# A minibinder against a betaproteobacterial response regulatory domain

The binder covers a largely helical surface of its target, a response regulatory domain-containing protein from unclassified Betaproteobacteria. Nonpolar side chains run along the middle of this surface, with charged ones around them.

Target sequence: MATNILVVDDNPDLGLTLKLALELEGYAAEIATTGTEALARQRQNPAHVVITDIFMPDSDGFELIGTVKREFPATRIIVMSGGGQKLKRDYLSSAELMGVDATLQKPFEIGDLLKVLKSF

Starting binder, 90 residues: PPRKITLSVTRAIAEAALAAWSDDDLKNFRPGDDDDGDDPDYERGSFEITFIIDGEPPRRVPLTIRFRKEASLLERARIILYLALRRVLQ

Predicted structure:
């Protein structure tokens, strides 16, 4: 059974590109562009891995992480974050305190994501 | 044999992805049917992308693409996506 992945990012170009790249590597991937959509999809078809951006304008990424960890304790969580900002570092520290399984700083190479996925 | 991928996608996401493409992305590939012969800096990939857009009947897009050998998986995925979306949305 292929590992299924839910990619959560408000940028639909990145989301769909990641979906295709992951599927070329043998993963099953779906996309959501908001936290509300992500939770609806996760409840309908629980993913093995959720890859989410913290910074989504219509959603609180930390609320998504907390809900997924509480409702789906076996689901692995990878957090993506934009580069370079002091406030971004504060949010990434908060994600680490919530016990997410990995973090990736945008822009990242697909090889870095694949290494994390293979480590699970 | 061509690599076969099925993508279920909303029309809004597909249109946004196509709109994000720029001419700078053209540096990493050539059409597969170009008559410029063998170029050692490029390698050929063959794909069949099946789109299911908003539950509409599937649309199959065969593609042959020559990628620059240095192009990463993400760059190749973006090229495949653009060319396939252009065929089904235009």
């Amino acid at each position: 059974m292929a590992t299924n992945i839910l990619v959560v990012d408000d940028n639909p170009d990145l989301g769909l590109t990641l979906k295709l790249a992951l599927e070329l590597e043998g993963y099953a991937a779906e996309i959501a562009t908001t936290g509300t959509e992500a939770l609806a999809r996760q409840r309908q078809n629980p993913a093995h891995v959720v890859i989410t951006d913290i910074f989504m304008p219509d959603s609180d990424g930390f609320e998504l992480i907390g809900t997924v960890k509480r409702e789906f304790p076996a689901t692995r969580i990878i957090v993506m974050s934009g580069g370079g900002q002091k406030l971004k570092r504060d949010y990434l520290s908060s994600a680490e305190l919530m016990g997410v399984d990995a973090t990736l700083q945008k822009p990242f190479e697909i090889g870095d994501l694949l290494k994390v996925l293979k480590s699970f | 044999p061509p690599r076969k991928i099925t993508l279920s996608v909303t029309r809004a996401i597909a249109e946004a992805a196509l709109a994000a493409w720029s001419d700078d992305d053209l540096k990493n590939f050539r059409p597969g049917d170009d008559d410029d012969g063998d170029d050692p800096d490029y390698e050929r990939g063959s794909f069949e992308i099946t789109f299911i857009i908003d539950g509409e009947p599937p649309r199959r897009v065969p593609l042959t693409i020559r990628f620059r050998k240095e192009a990463s998986l993400l760059e190749r995925a973006r090229i495949i996506l653009y060319l396939a979306l252009r065929r089904v949305l235009q």

The covered patch centers on the target helix that runs from P12 to E25, with I31 and I110 nearby. The binder meets it with its first strand and two helices. All structures and binding outcomes here are computed predictions, with no measured affinities behind them. Each variant is made from, and compared with, the best design so far, called the parent. Changes always refer to binder residues.

## The edges of the patch

Incorporating R3F is predicted to reduce affinity. R3, on the binder's first strand, packs against target L24 and hydrogen-bonds to its backbone. Phenylalanine keeps the packing, but its side chain cannot donate a hydrogen bond, and binder I5 also loses touch with L24. Either loss may contribute in this parent, which keeps R3.

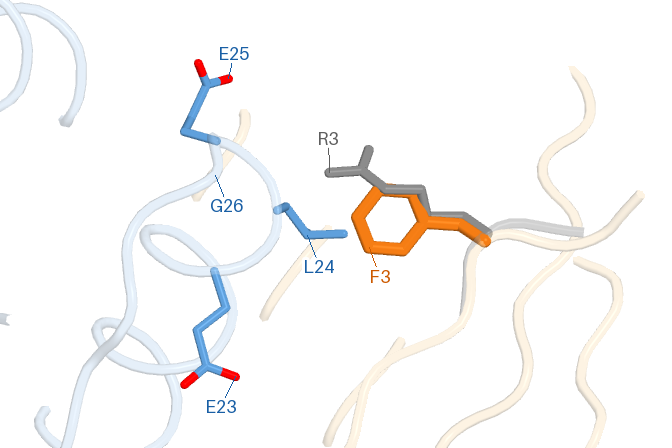
R3F beside target E23, L24, E25 and G26, with the old side chain in gray, the new one in orange and the target's residues in blue. Only one of the repeated predictions is pictured each time, with dashes for its possible hydrogen bonds; the text counts only contacts that most of the models share.

Basically, A20M leaves predicted binding where it is. Binder A20, in the first helix, rests against target D13, and the longer methionine also reaches target N11 and P12. Binder R78 gains packing on D13, while binder I13 loses it on P12. The added reach seems to rearrange contacts at this polar edge without net benefit, so alanine stays.

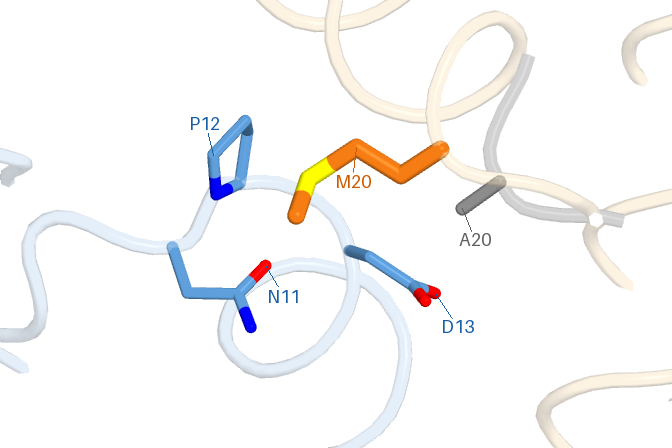
A20M near target N11, P12 and D13.

## The flanks of the target helix

The binder carrying L74D is predicted to underperform the parent by a wide margin. L74, in the second helix, packs on target T17. With aspartate there, no reliable bound arrangement emerges, so there are no new contacts to read. A likely cause is that a short, charged side chain gives up nonpolar packing and is costly to shield from water. The change is dropped.

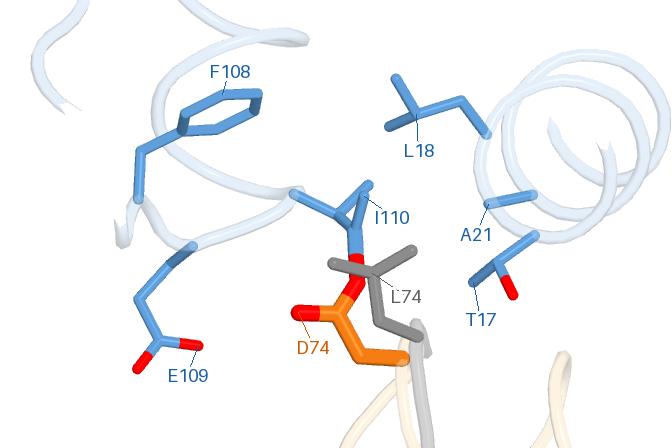
L74D near target T17, A21, F108 and I110.

In the L7K variant, the modelled interaction with the target is greatly weakened. L7, on the first strand, lies against target K19, whose long hydrocarbon stem offers a packing surface. The variant cannot be placed on the target with confidence. Setting one positive charge beside another is a plausible reason, and the parent keeps its leucine.

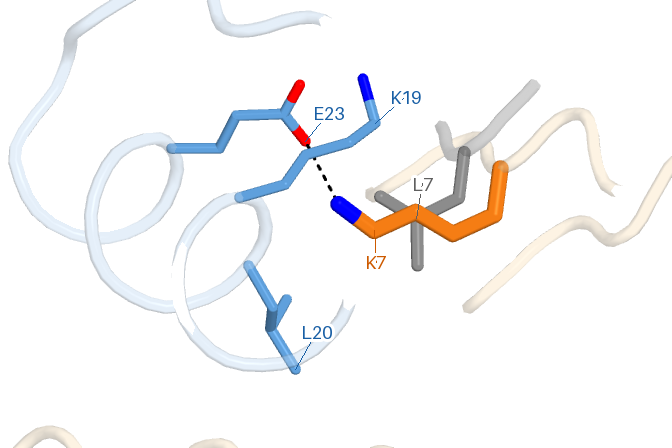
L7K near target K19, L20 and E23.

When binding is assessed for I13M, the variant is expected to bind about as strongly as the parent. Binder I13, in the first helix, packs on target P12 and I31. The flexible methionine keeps both and extends to target L16 and T33. Touching more residues brings no evident gain here, and the change is not kept.

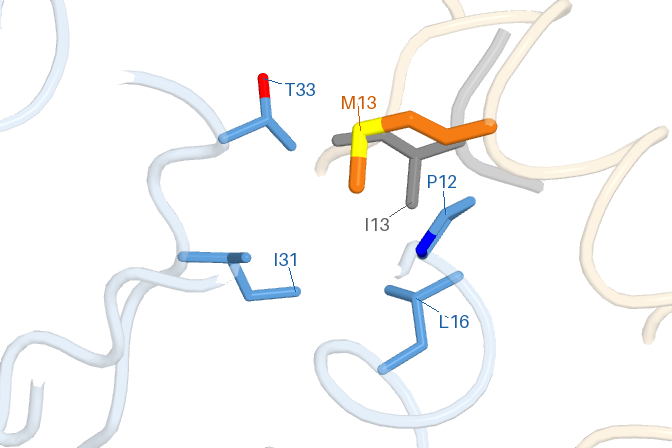
I13M near target P12, L16, I31 and T33.

In the A17S+L74Y variant, predicted recognition of the target is improved over the parent. Binder A17, in the first helix, only grazes target D13 and L16, whereas serine packs on D13 and hydrogen-bonds to it. In the second helix, Y74 keeps leucine's contact with target T17 and adds target L14 and I110.

A small hydroxyl group suits a neighboring carboxylate, and a broad ring can cover nonpolar surface that aspartate could not. Either change or both may supply the gain, since neither is tested alone. Both pass into the new parent.

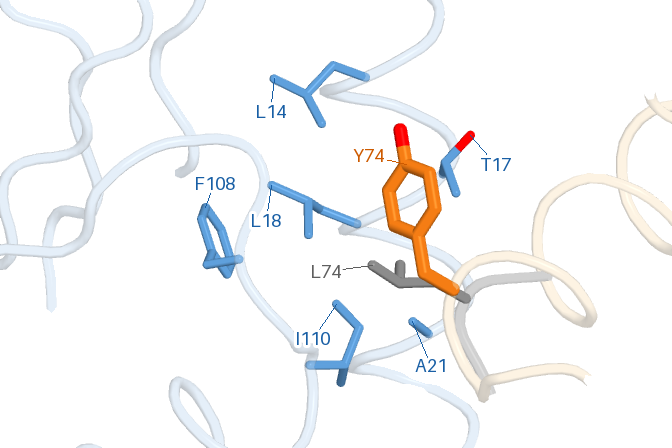
L74Y, from the A17S+L74Y variant, near target L14, T17, A21 and I110.

## Around target P12, D13 and L16

Incorporating I13T is predicted to leave affinity essentially unaltered. In this parent, binder I13 packs on target P12 and L16. The smaller, more polar threonine retains only P12, while binder L73 picks up target L24. Together with I13M, this suggests a tolerant position where the exact extent of packing matters little. Isoleucine stays.

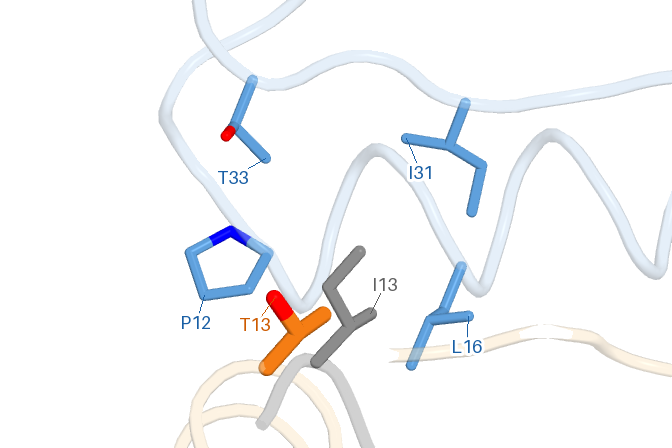
I13T near target P12, L16, I31 and T33.

Basically, R78L pushes predicted binding sharply downward. R78, in the second helix, forms a salt bridge with target D13 and packs on target T17. Leucine has neither the charge nor the reach of arginine, and the variant settles into no dependable binding mode. The charge pair probably helps anchor this end of the interface, so R78 remains.

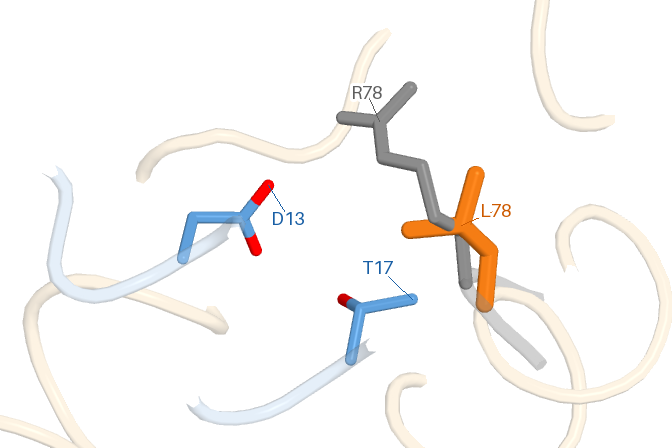
R78L beside target D13 and T17.

## The middle of the target helix

The binder carrying L81G is expected to underperform the parent. L81, in the second helix, packs on target L16, while glycine makes only a glancing contact with target L20. Binder V9 and I13 also lose L16, and binder I5 loses target E23. New contacts from binder L85 to L16 and from V9 to target K19 apparently fail to compensate. Removing the side chain likely leaves a hollow, and glycine may also loosen the helix. The change is discarded.

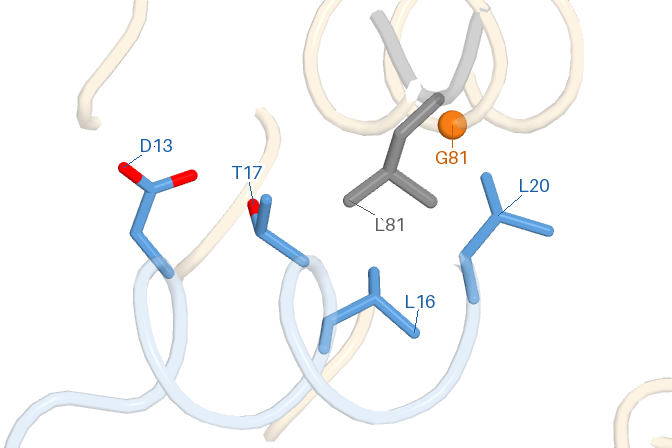
L81G near target D13, L16, T17 and L20.

In the L81Y variant, the computed interaction is severely weakened. The leucine that meets target L16 gives way to a larger, rigid ring with a polar tip, and no convincing complex results. Tyrosine may be too bulky for the space. With glycine also faring worse, the position appears to need a medium-sized nonpolar side chain, and leucine is retained.

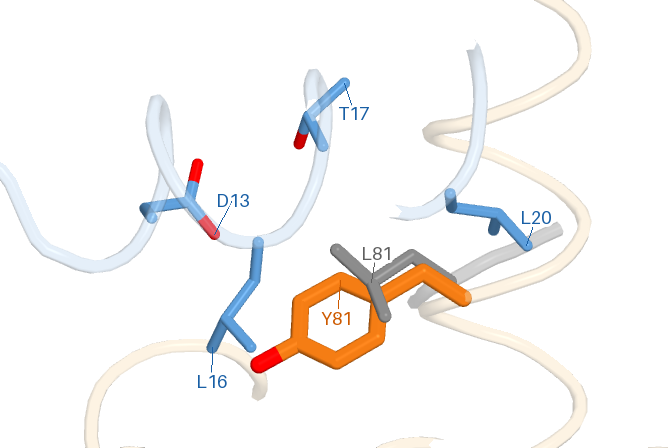
L81Y near target D13, L16, T17 and L20.

Assessed for binding to the target, the I80V variant is predicted to bind less strongly than the parent. Position 80, in the second helix, packs on target L20 as either isoleucine or valine, so the contacts alone do not explain the drop. Valine is one carbon smaller and may fill the space less snugly. I80 stays.

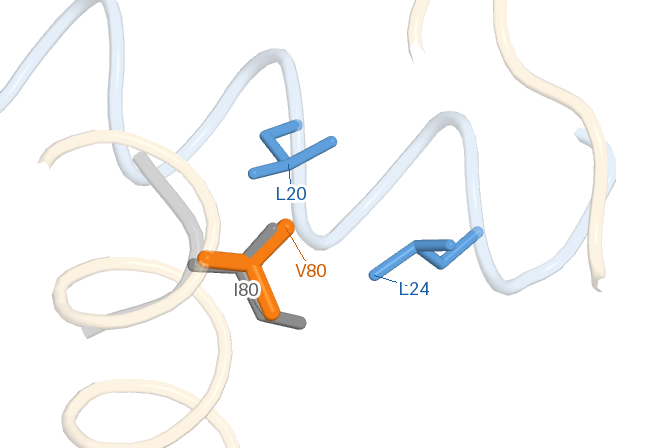
I80V beside target L20 and L24.

## Along the binder's first strand

In the L7Y variant, modelled recognition of the target is better than in the parent. L7 packs on target K19 and L20 in this background. Tyrosine packs on K19 and target L16 and hydrogen-bonds to the L16 backbone. The backbone of binder T6 gains a hydrogen bond to K19, and binder L73 gains target L24. Meanwhile binder I5 loses L24, and binder V9 and I13 lose L16.

The new hydrogen bonds and ring packing seem to outweigh those losses. Unlike lysine at this position, tyrosine can lie along K19 without repelling it. This variant becomes the parent.

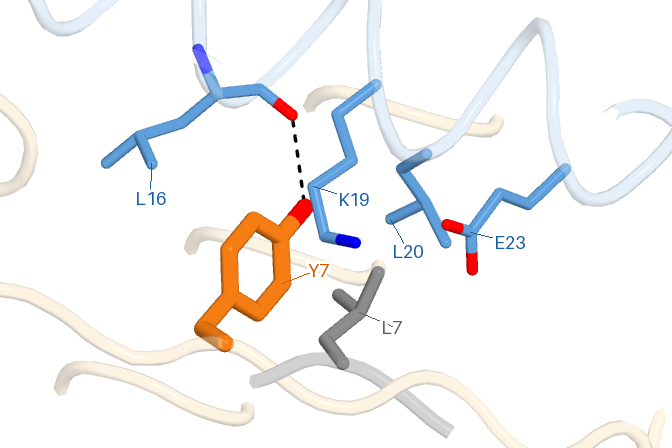
L7Y near target L16, K19, L20 and E23.

Incorporating R3F+P57E is expected to make no real difference to affinity. R3 now hydrogen-bonds to the backbones of target E23 and L24 and packs on L24, while F3 only packs against these residues. Binder I5 gains target K19, and binder F47 loses L24. Position 57, in a loop, makes no lasting contact with the target as proline or glutamate.

R3F alone lowered predicted binding earlier, so the value of arginine's hydrogen bonding appears to depend on context. Both the altered parent and P57E could account for the difference. Neither change is carried forward.

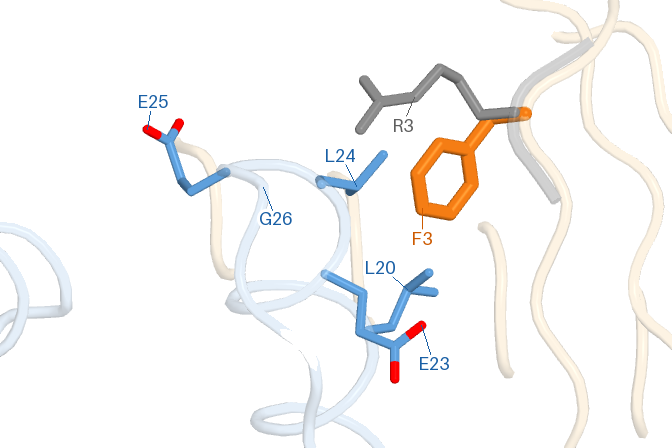
R3F, from the R3F+P57E variant, near target L20, E23, L24 and E25.

## The rim beside target D13

Basically, W21F pushes predicted binding upward. Binder W21 sits in a loop and has no persistent target contact, and phenylalanine merely brushes target D13. Elsewhere, binder Y7 gains packing on target I31 and binder R78 gains a hydrogen bond to target T17, while binder L73 loses target I110. Direct contact hardly explains the gain, but the smaller ring may let the binder seat itself differently. W21F joins the parent.

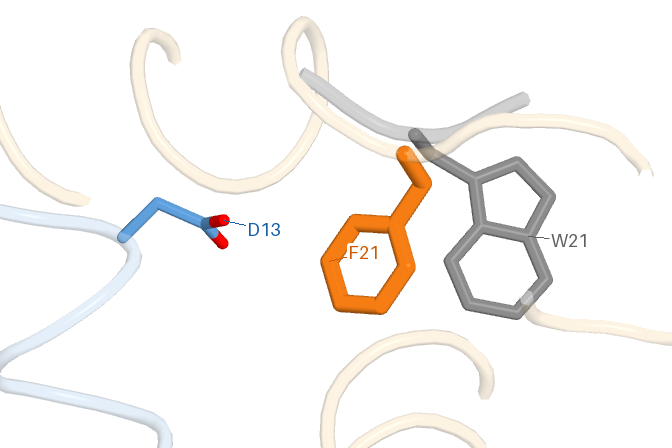
W21F near target D13.

## Around target L20

The binder carrying I5D is predicted to fall far short of the parent in binding. I5, on the first strand, packs on target L20 and E23. Aspartate still touches both and forms a salt bridge with target K19, but it also sets a negative charge close to E23. Further away, binder Y7 loses target I31, binder I13 loses target P12, and binder S17 loses its hydrogen bond to target D13. Repulsion and a poorer match to nonpolar L20 probably outweigh the salt bridge. Isoleucine is kept.

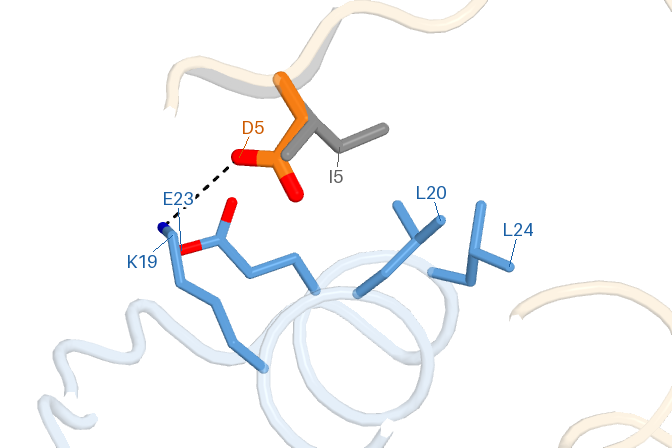
I5D near target K19, L20, E23 and L24.

In the A77K variant, the modelled interaction is drastically weakened. A77, in the second helix, fits against target L20 and A21. With lysine, no trustworthy bound structure is obtained. There is probably no room for a long side chain where the helices approach so closely, and burying a charge would add to the cost. Alanine stays.

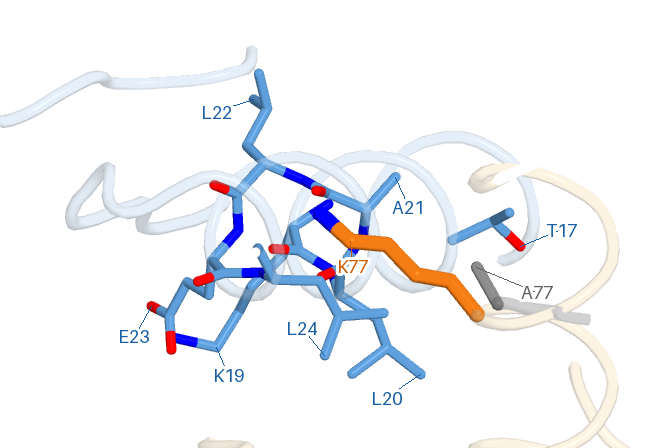
A77K laid onto the parent's pose, near target T17, L20, A21 and L24.

## What the target wants

The best design overall carries L7Y+A17S+W21F+L74Y. It is predicted to bind far better than the starting binder, and its interface is modelled with confidence.

Final binder: PPRKITYSVTRAIAEASLAAFSDDDLKNFRPGDDDDGDDPDYERGSFEITFIIDGEPPRRVPLTIRFRKEASLYERARIILYLALRRVLQ

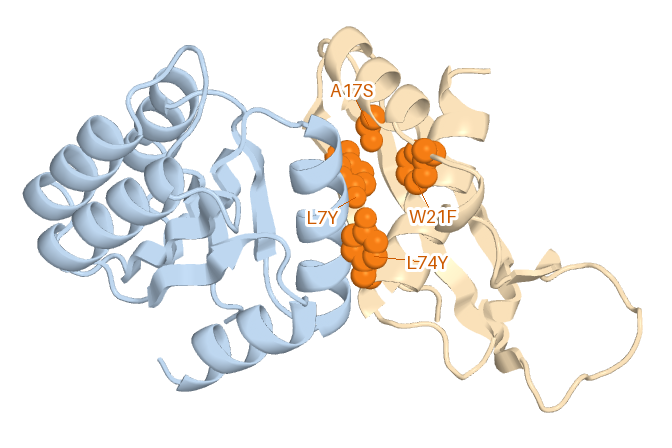
The whole final complex, with the target in pale blue, the binder in pale orange and the side chains that differ from the start as orange spheres.

The predictions favor a closely fitted nonpolar center over target L16, L20 and A21. On the binder, that means a small side chain at 77, isoleucine at 5 and 80, and leucine at 81. Binder L73 and F47 also cover target L24, though neither is varied here.

Around this center, the predictions favor R78 for its salt bridge to target D13, and Y7 for packing along target K19 and hydrogen-bonding to the L16 backbone. S17 and Y74 are favored as a pair, the serine bonding to target D13 and the tyrosine covering target T17 and I110. Binder position 21 does better with phenylalanine than tryptophan, probably indirectly. R3 is the safer choice beside the backbone of target E23 and L24, although its advantage depends on context. Binder positions 13 and 20 tolerate the changes tried without gaining from them.

The computed results argue against aspartate at binder positions 5 and 74, lysine at 7 and 77, losing the arginine at 78, trimming 80, and making 81 much smaller or larger. Above all, they disfavor charges that crowd the nonpolar center or sit beside a like charge on the target, even when a new salt bridge comes with them.